User: The target is a bacterial universal stress protein.

Target sequence: MYKNILVPLDGTKRAEAVLPHVEKLARQCGAAITLLEVLEPLPQHAAAVAPDVLRSGAAQRRKEITGYVHQLADSYRSKGFDTREVVVRGPVVETIVETAATVHADLIAMASHAHTGIARVIHGSVAAEVLHRSTAPLLLVRAGDE

Starting minibinder: MSRSSRREYTEAEMREIVRLAREMVEEEFRQRPRDVRVEEEDGDFILHYRLPGRSGRLGPVIEIVSEEEFMRFVREYRRR

Modelled complex:
Amino acid sequence: MYKNILVPLDGTKRAEAVLPHVEKLARQCGAAITLLEVLEPLPQHAAAVAPDVLRSGAAQRRKEITGYVHQLADSYRSKGFDTREVVVRGPVVETIVETAATVHADLIAMASHAHTGIARVIHGSVAAEVLHRSTAPLLLVRAGDE
Amino acid sequence: MSRSSRREYTEAEMREIVRLAREMVEEEFRQRPRDVRVEEEDGDFILHYRLPGRSGRLGPVIEIVSEEEFMRFVREYRRR
């Protein structure tokens, strides 16, 4: 019986494929849901060349992502789920593993993408690295393309 | 609502589903999974397996695949 499910999201609709399954499982187990969005580190070369433009664009993207995650968390709270939202800038795998430890997640739930070659390779590498470094089991949802 | 997905599978059918699930996972991760088991629930196949890690430790995975998506893989796989 799971107590706290960590759900890494990337701001895309395809990452949301995991959510119906997380909702079902959290209701069955009485589990809390932690929604995590990881913002990638700012590129150093771009910051040196156009610092004001990069900083302004990064701030706007952070606000948009934070708003998205907050609205999703509020939606779950209105359904009665104990939900936390976390937005962190950093390396994706490290942030997922560290957040899982911090919130005591006993399941990490992610969508699996099988259809785009480059995106599939990157996503599978993240899932494999998370599995390799975390003690929590991994739930993958493969439901076709979004 | 189950969409008539509460079909019973014979022992031979389940062995073939497990074999094909193993192939599907190997295509996705380019790694051979270990300890593959398959359960069916509400129109989904629930795949349980382990993938090799860098230290040689096998990490557990639960993968949910709709019966429809799985059978789509099977039809395409058998055409090759």
């Amino acid at each position: 019986m799971y107590k706290n499910i960590l759900v890494p999201l990337d701001g895309t609709k395809r990452a949301e494929a995991v959510l119906p399954h997380v909702e079902k499982l959290a209701r069955q187990c009485g589990a809390a849901i932690t929604l995590l969005e990881v913002l990638e580190p700012l590129p150093q070369h771009a910051a040196a060349v156009a610092p004001d433009v990069l900083r302004s664009g990064a701030a706007q993207r952070r606000k948009e992502i934070t708003g998205y995650v907050h609205q999703l968390a509020d939606s779950y709270r209105s359904k009665g789920f104990d939900t936390r939202e976390v937005v962190v800038r950093g390396p994706v795998v490290e942030t997922i593993v560290e957040t899982a430890a911090t919130v005591h997640a006993d399941l990490i739930a992610m969508a699996s993408h099988a259809h785009t070659g480059i995106a599939r390779v990157i996503h599978g590498s993240v899932a494999a690295e998370v599995l390799h470094r975390s003690t929590a089991p991994l739930l993958l949802v493969r439901a076709g393309d979004e | 609502m189950s969409r008539s997905s509460r079909r019973e599978y014979t022992e031979a059918e389940m062995r073939e589903i497990v074999r094909l699930a193993r192939e599907m996972v190997e295509e996705e991760f380019r790694q051979r999974p270990r300890d593959v088991r398959v359960e069916e629930e509400d129109g989904d196949f629930i795949l349980h397996y382990r993938l090799p890690g860098r230290s040689g430790r096998l990490g557990p995975v639960i993968e949910i695949v709709s019966e429809e998506e799985f059978m789509r893989f099977v039809r395409e796989y058998r055409r090759r």

All structures and outcomes discussed here are computed predictions of the binding interface, not measurements.

The first round is Arg30Gly, in a binder loop where the arginine lies near the target's Arg120. Does the variant bind more tightly or more loosely than the start?

Reply: Far more tightly, by prediction, and it becomes the working design. Gly30 makes no lasting contact with the target, so the gain probably comes from removing repulsion between two positive charges. Glycine's flexibility may also help the loop settle.

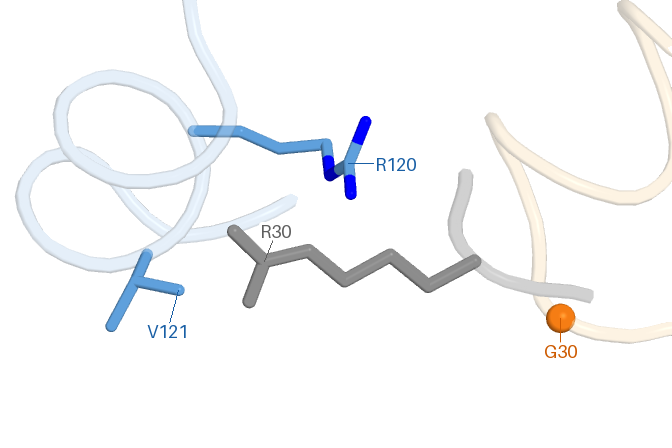
Arg30Gly, with the old side chain in gray, the new residue in orange, and target Arg120 and Val121 in blue. The close-ups each come from a single predicted structure, whose polar contacts are dashed; the description keeps to bonds found in a majority of the models.

User: Pro52, in the binder's second strand, has no steady partner on the target. How does Pro52Arg change affinity?

Reply: It probably leaves it unchanged, so proline stays. Arg52 finds no partner either. Nearby, binder Arg54 comes to rest against target His132, without a clear benefit.

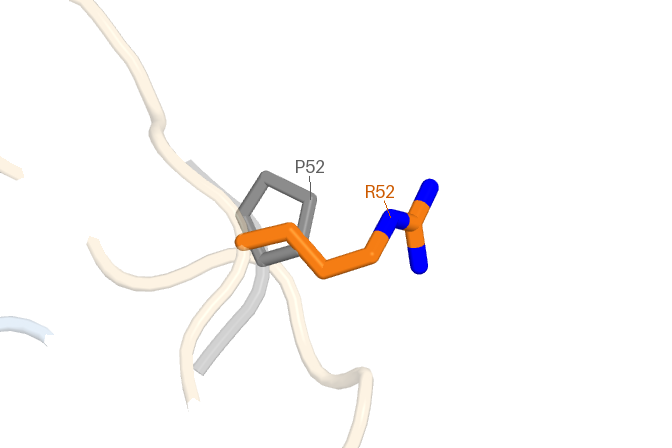
Pro52Arg, with no target residue near enough to draw.

User: Glu26, in the binder's first helix, also lacks a steady target contact. Is my colleague right that Glu26Arg binds more poorly than the working design?

Reply: No, predicted binding is comparable, and the mutation is not kept. Arg26 does not engage the target either, which is probably why reversing the charge matters so little.

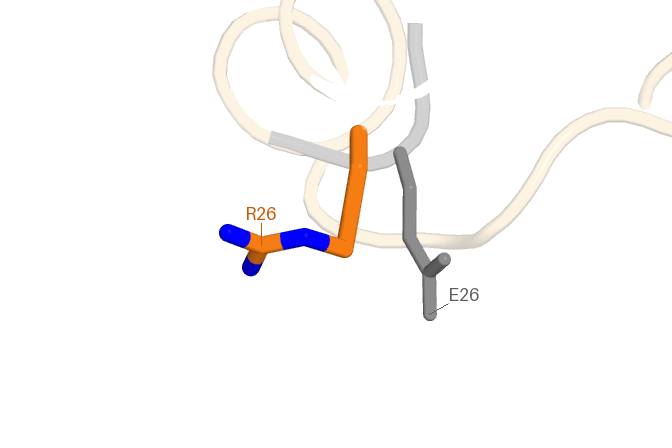
Glu26Arg, with no target residue within drawing distance.

User: Gly53, in the binder's second strand, only grazes target Leu131 and His132. Is binding tighter or looser with Gly53Ala?

Reply: Tighter, according to the prediction, so Ala53 joins Gly30 in the working design. The new methyl group sits against target His132, and binder Arg54 gains both packing and a backbone hydrogen bond with that histidine. Having a side chain here likely fills a small gap and steadies the strand, since glycine leaves a backbone unusually free to move.

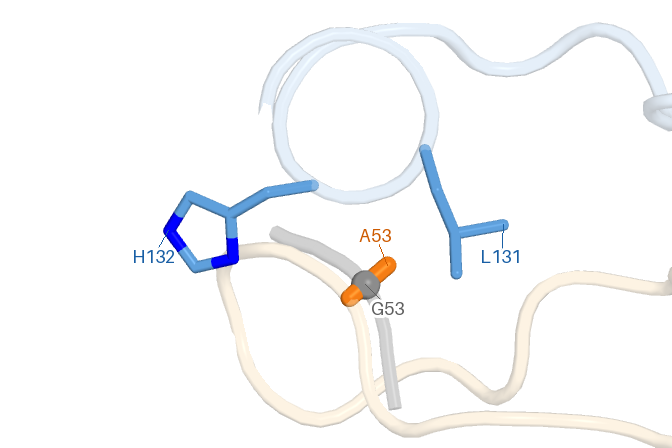
Gly53Ala beside target Leu131 and His132.

User: Ile64, in the binder's third strand, lies against target His21, Leu139 and Val141, and its backbone hydrogen-bonds to those of target Leu140 and Arg142. What does Ile64Val do to affinity?

Reply: It is expected to stay about the same, and Ile64 remains. Valine keeps the backbone bonds and the contacts with His21 and Val141, but no longer reaches Leu139. A backbone hydrogen bond between binder Glu27 and target Arg120 also goes. The strand pairing seems to matter more here than one methyl group.

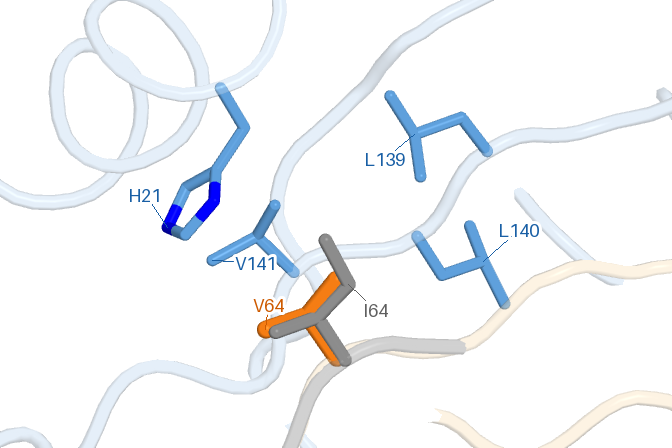
Ile64Val among target His21, Leu139, Leu140 and Val141.

User: Binder Ala53 rests on target His132. My colleague expects Ala53Tyr to weaken binding. Is that so?

Reply: No, computed binding is similar, so alanine stays. Tyrosine trades His132 for target Leu131, Ser134, Thr135 and Ala136, and hydrogen-bonds to the Ala136 backbone. Binder Phe29 also reaches Leu131. However, binder Arg54 loses a backbone hydrogen bond to His132, and binder Glu63 loses its salt bridge to target Arg142. The gains and losses plausibly cancel.

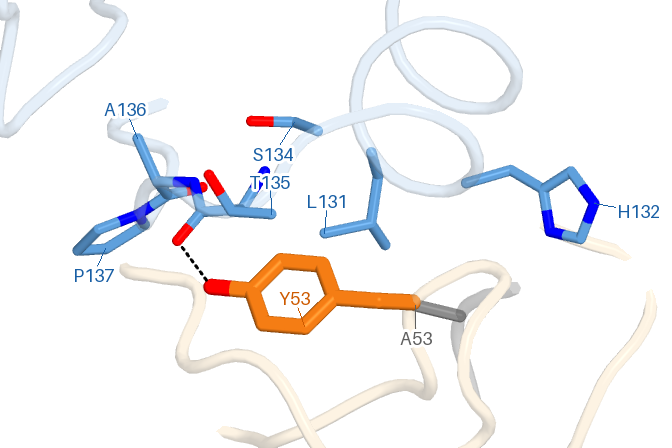
Ala53Tyr with target Leu131, His132 and Ser134 through Pro137.

User: Val65, in the binder's third strand, leans on target Arg142. Does Val65Leu tighten or loosen binding?

Reply: Neither; it is predicted to bind about as well, and valine is retained. Leucine meets the same arginine, so its extra carbon appears to add little. Elsewhere, binder Glu27 loses its bond to target Arg120, and binder Ile64 its contact with target Val141.

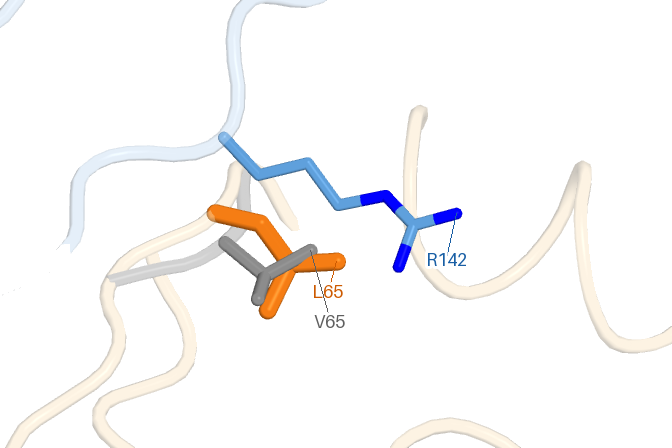
Val65Leu next to target Arg142.

User: Back at binder Ile64, which touches target His21, Leu139 and Val141, how does Ile64Tyr affect affinity?

Reply: The prediction shows little change, and isoleucine stays. Tyrosine keeps those partners and the backbone pairing. Binder Arg57 picks up target Thr135, while binder Ile62 loses target Leu139 and binder Glu27 loses its bond to target Arg120. With both valine and tyrosine tolerated, this site seems open enough to accept several sizes without rewarding any.

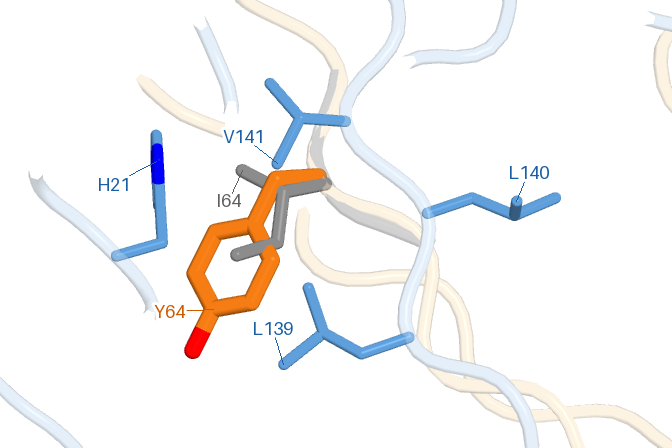
Ile64Tyr among target His21, Leu139, Leu140 and Val141.

User: Ile62, in the same binder strand, pairs its backbone with target Leu138 and Leu140 and contacts target Leu139. Does Ile62Val bind more poorly, as my colleague suspects?

Reply: No, modelled binding is comparable, and the working design is unchanged. Valine preserves all those interactions, likely because it too is a branched, hydrophobic residue suited to strands. Binder Glu27 gains a salt bridge with target Arg120, and binder Arg57 touches target Thr135, with no net advantage.

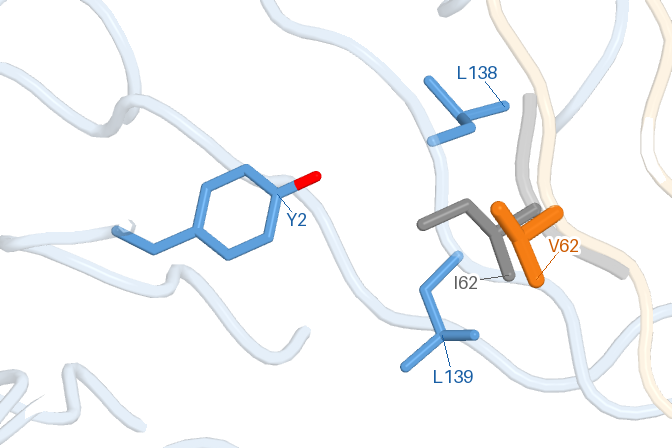
Ile62Val near target Tyr2, Leu138 and Leu139.

User: Val61, also in the binder's third strand, nestles against target Leu131 and Leu140. Does Val61Trp bind more tightly or more loosely?

Reply: Far more loosely, by prediction, so it is dropped. The variant has no reliably predicted placement on the target, leaving no new contacts to describe. A reasonable inference is that tryptophan's double ring is too large for the space beside these leucines.

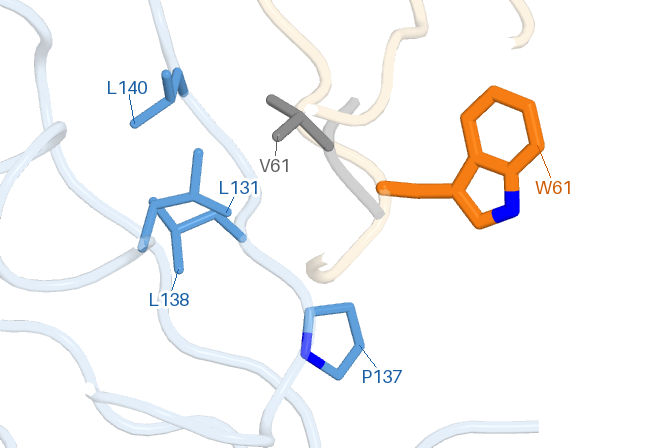
Val61Trp laid onto the working design's pose, with target Leu131, Pro137, Leu138 and Leu140.

User: Glu63, in that binder strand, lies against target Leu140 and forms a salt bridge with target Arg142. How does Glu63Leu change affinity?

Reply: It is predicted to lower it sharply, and glutamate stays. Leucine contacts target Ile118 and Leu140 but cannot form the salt bridge, and the binder shifts. Binder Met24 moves from target Arg142 to Ile118, and binder Glu28 exchanges its hydrogen bond with target Ser112 for contacts with target Gly117 and Ala119. Binder Glu27 also lets go of target Arg120. The charge pair probably helps hold the binder in position.

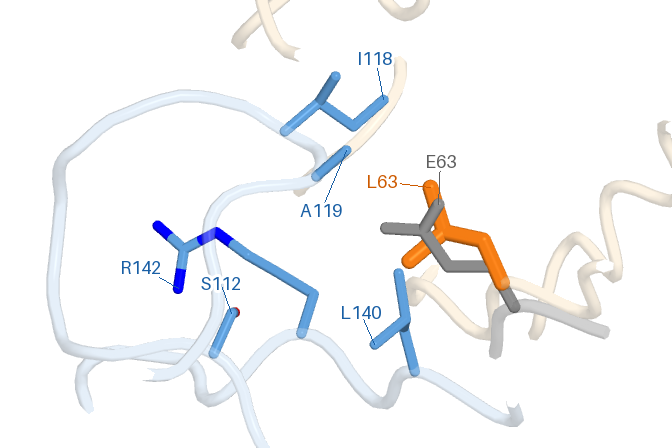
Glu63Leu with target Ser112, Ile118, Ala119, Leu140 and Arg142.

User: Glu63Ile replaces that same partner of target Leu140 and Arg142. Is it true, as my colleague thinks, that it binds more poorly than the working design?

Reply: Yes, predicted binding is much weaker, and it is set aside. Isoleucine only brushes target Ile118, Leu140 and Arg142. The binder shifts again, its first helix losing the same contacts as its Glu28 moves toward target Gly117 and Ile118. Isoleucine generally suits strands, so this result strengthens the case that the missing charge is responsible.

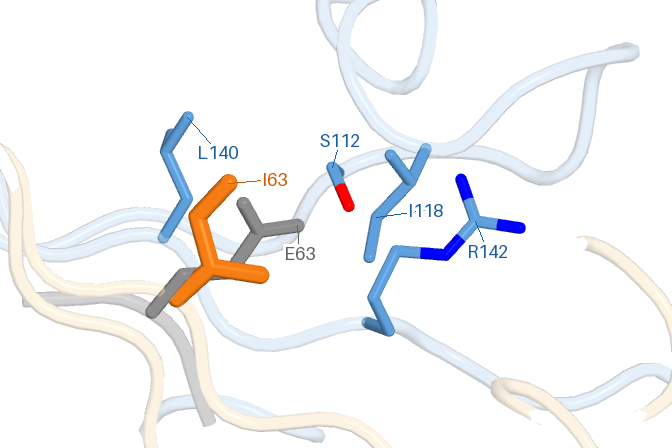
Glu63Ile with target Ser112, Ile118, Leu140 and Arg142.

User: Asp44, in the binder's second strand, just skims target His21. Is Asp44Ser a tighter or a looser binder?

Reply: Neither, in the prediction, so aspartate remains. Serine has no persistent target contact, and binder Arg54 loses a backbone hydrogen bond to target His132. Position 44 appears too peripheral to contribute much.

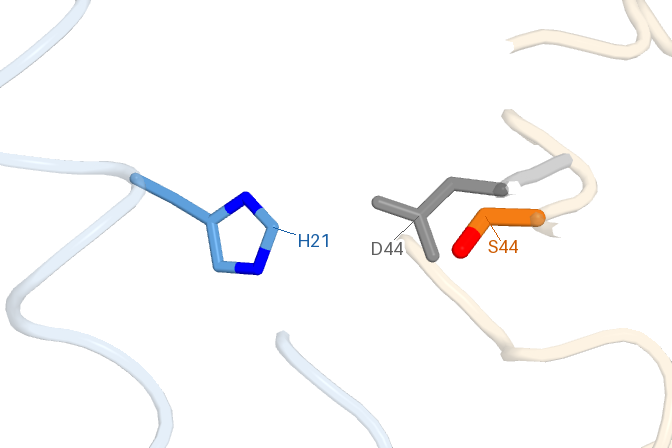
Asp44Ser near target His21.

User: Tyr49, also in the binder's second strand, just skims target Leu140. What happens to affinity with Tyr49Gln?

Reply: It is expected to fall steeply, and tyrosine is kept. No dependable bound arrangement emerges for the variant. The faint original contact does not explain so large a loss. Perhaps the aromatic ring supports the binder's own fold in a way that flexible, polar glutamine cannot.

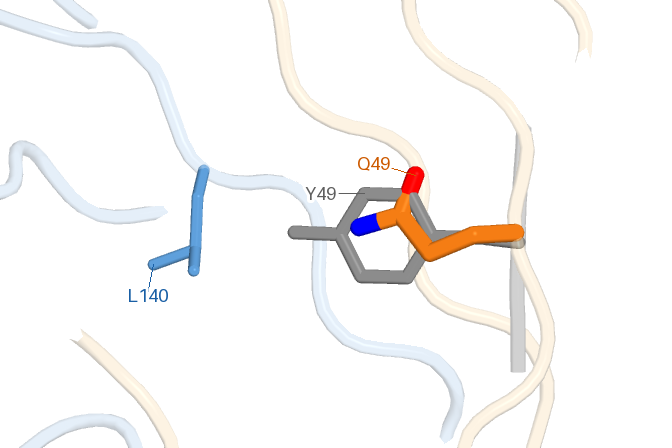
Tyr49Gln near target Leu140.

User: Val61Phe returns to the binder valine that meets target Leu131 and Leu140. My colleague thinks it weakens binding. Do you agree?

Reply: Yes, computed binding is far weaker, so valine stays. Phenylalanine touches both leucines and adds target Leu138. Yet binder Leu51 loses target Leu131, binder Arg54 loses its backbone pairing with target His132, and binder Glu27 loses its bond to target Arg120. As with tryptophan, bulk is the likely problem: the ring seems to make room at its neighbors' expense.

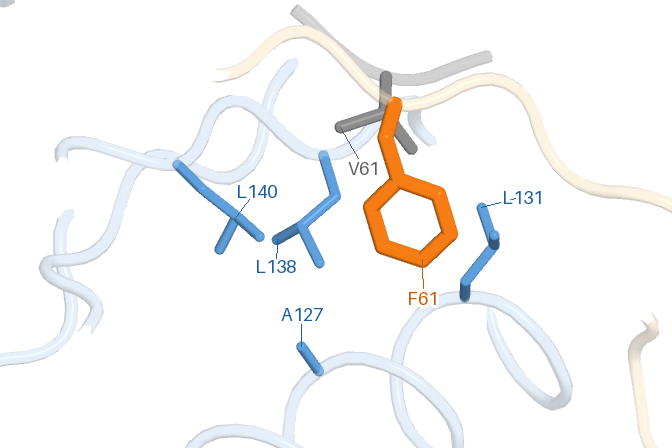
Val61Phe among target Ala127, Leu131, Leu138 and Leu140.

User: Ala53Leu enlarges the binder residue resting on target His132. Does it bind more tightly or more loosely?

Reply: Neither; it is modelled to bind about as well, and alanine is retained. Leucine contacts both target Leu131 and His132. Binder Arg54 gains a salt bridge with target Glu129 and escapes the like charge of target Arg133, but loses its backbone pairing with His132. As with tyrosine, extra size seems only to exchange one interaction for another.

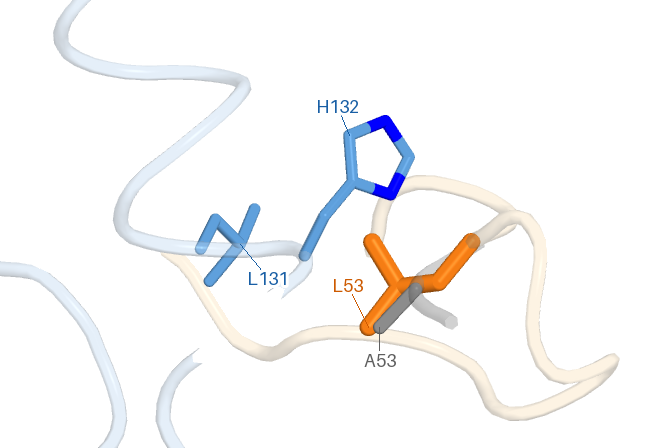
Ala53Leu beside target Leu131 and His132.

User: Which design comes out best overall?

Reply: The Arg30Gly/Gly53Ala variant, which is predicted to bind far better than the start and has a confidently modelled interface.

Its sequence: MSRSSRREYTEAEMREIVRLAREMVEEEFGQRPRDVRVEEEDGDFILHYRLPARSGRLGPVIEIVSEEEFMRFVREYRRR

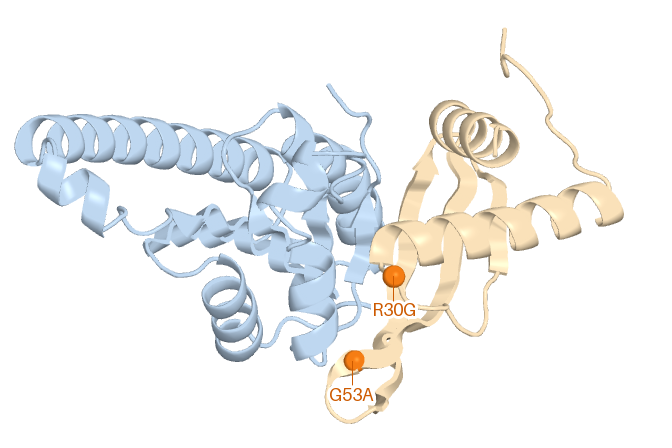
The whole final complex, with the target in pale blue, the binder in pale orange and the Arg30Gly/Gly53Ala changes as orange spheres.

User: What does this target want from a binder?

Reply: The predictions favor a binder strand, Pro60 through Val65, that pairs its backbone with target Leu138, Leu140 and Arg142. On the binder, they favor a compact hydrophobic side chain at 61 and glutamate at 63 to meet target Arg142. Position 62 accepts isoleucine or valine, 64 accepts either of those or tyrosine, and 65 accepts valine or leucine.

The binder's first helix adds a salt bridge from Glu28 to target Arg142 and sets Phe29 against target Ala127, Ala128 and Leu140, though neither binder residue is varied here. Glycine is favored over arginine at binder position 30, alanine is enough at 53, and Tyr49 is worth preserving despite its slight contact.

The predictions argue against a positive charge at binder position 30 near target Arg120, large aromatic rings at 61, hydrophobic replacements for Glu63, and glutamine at 49.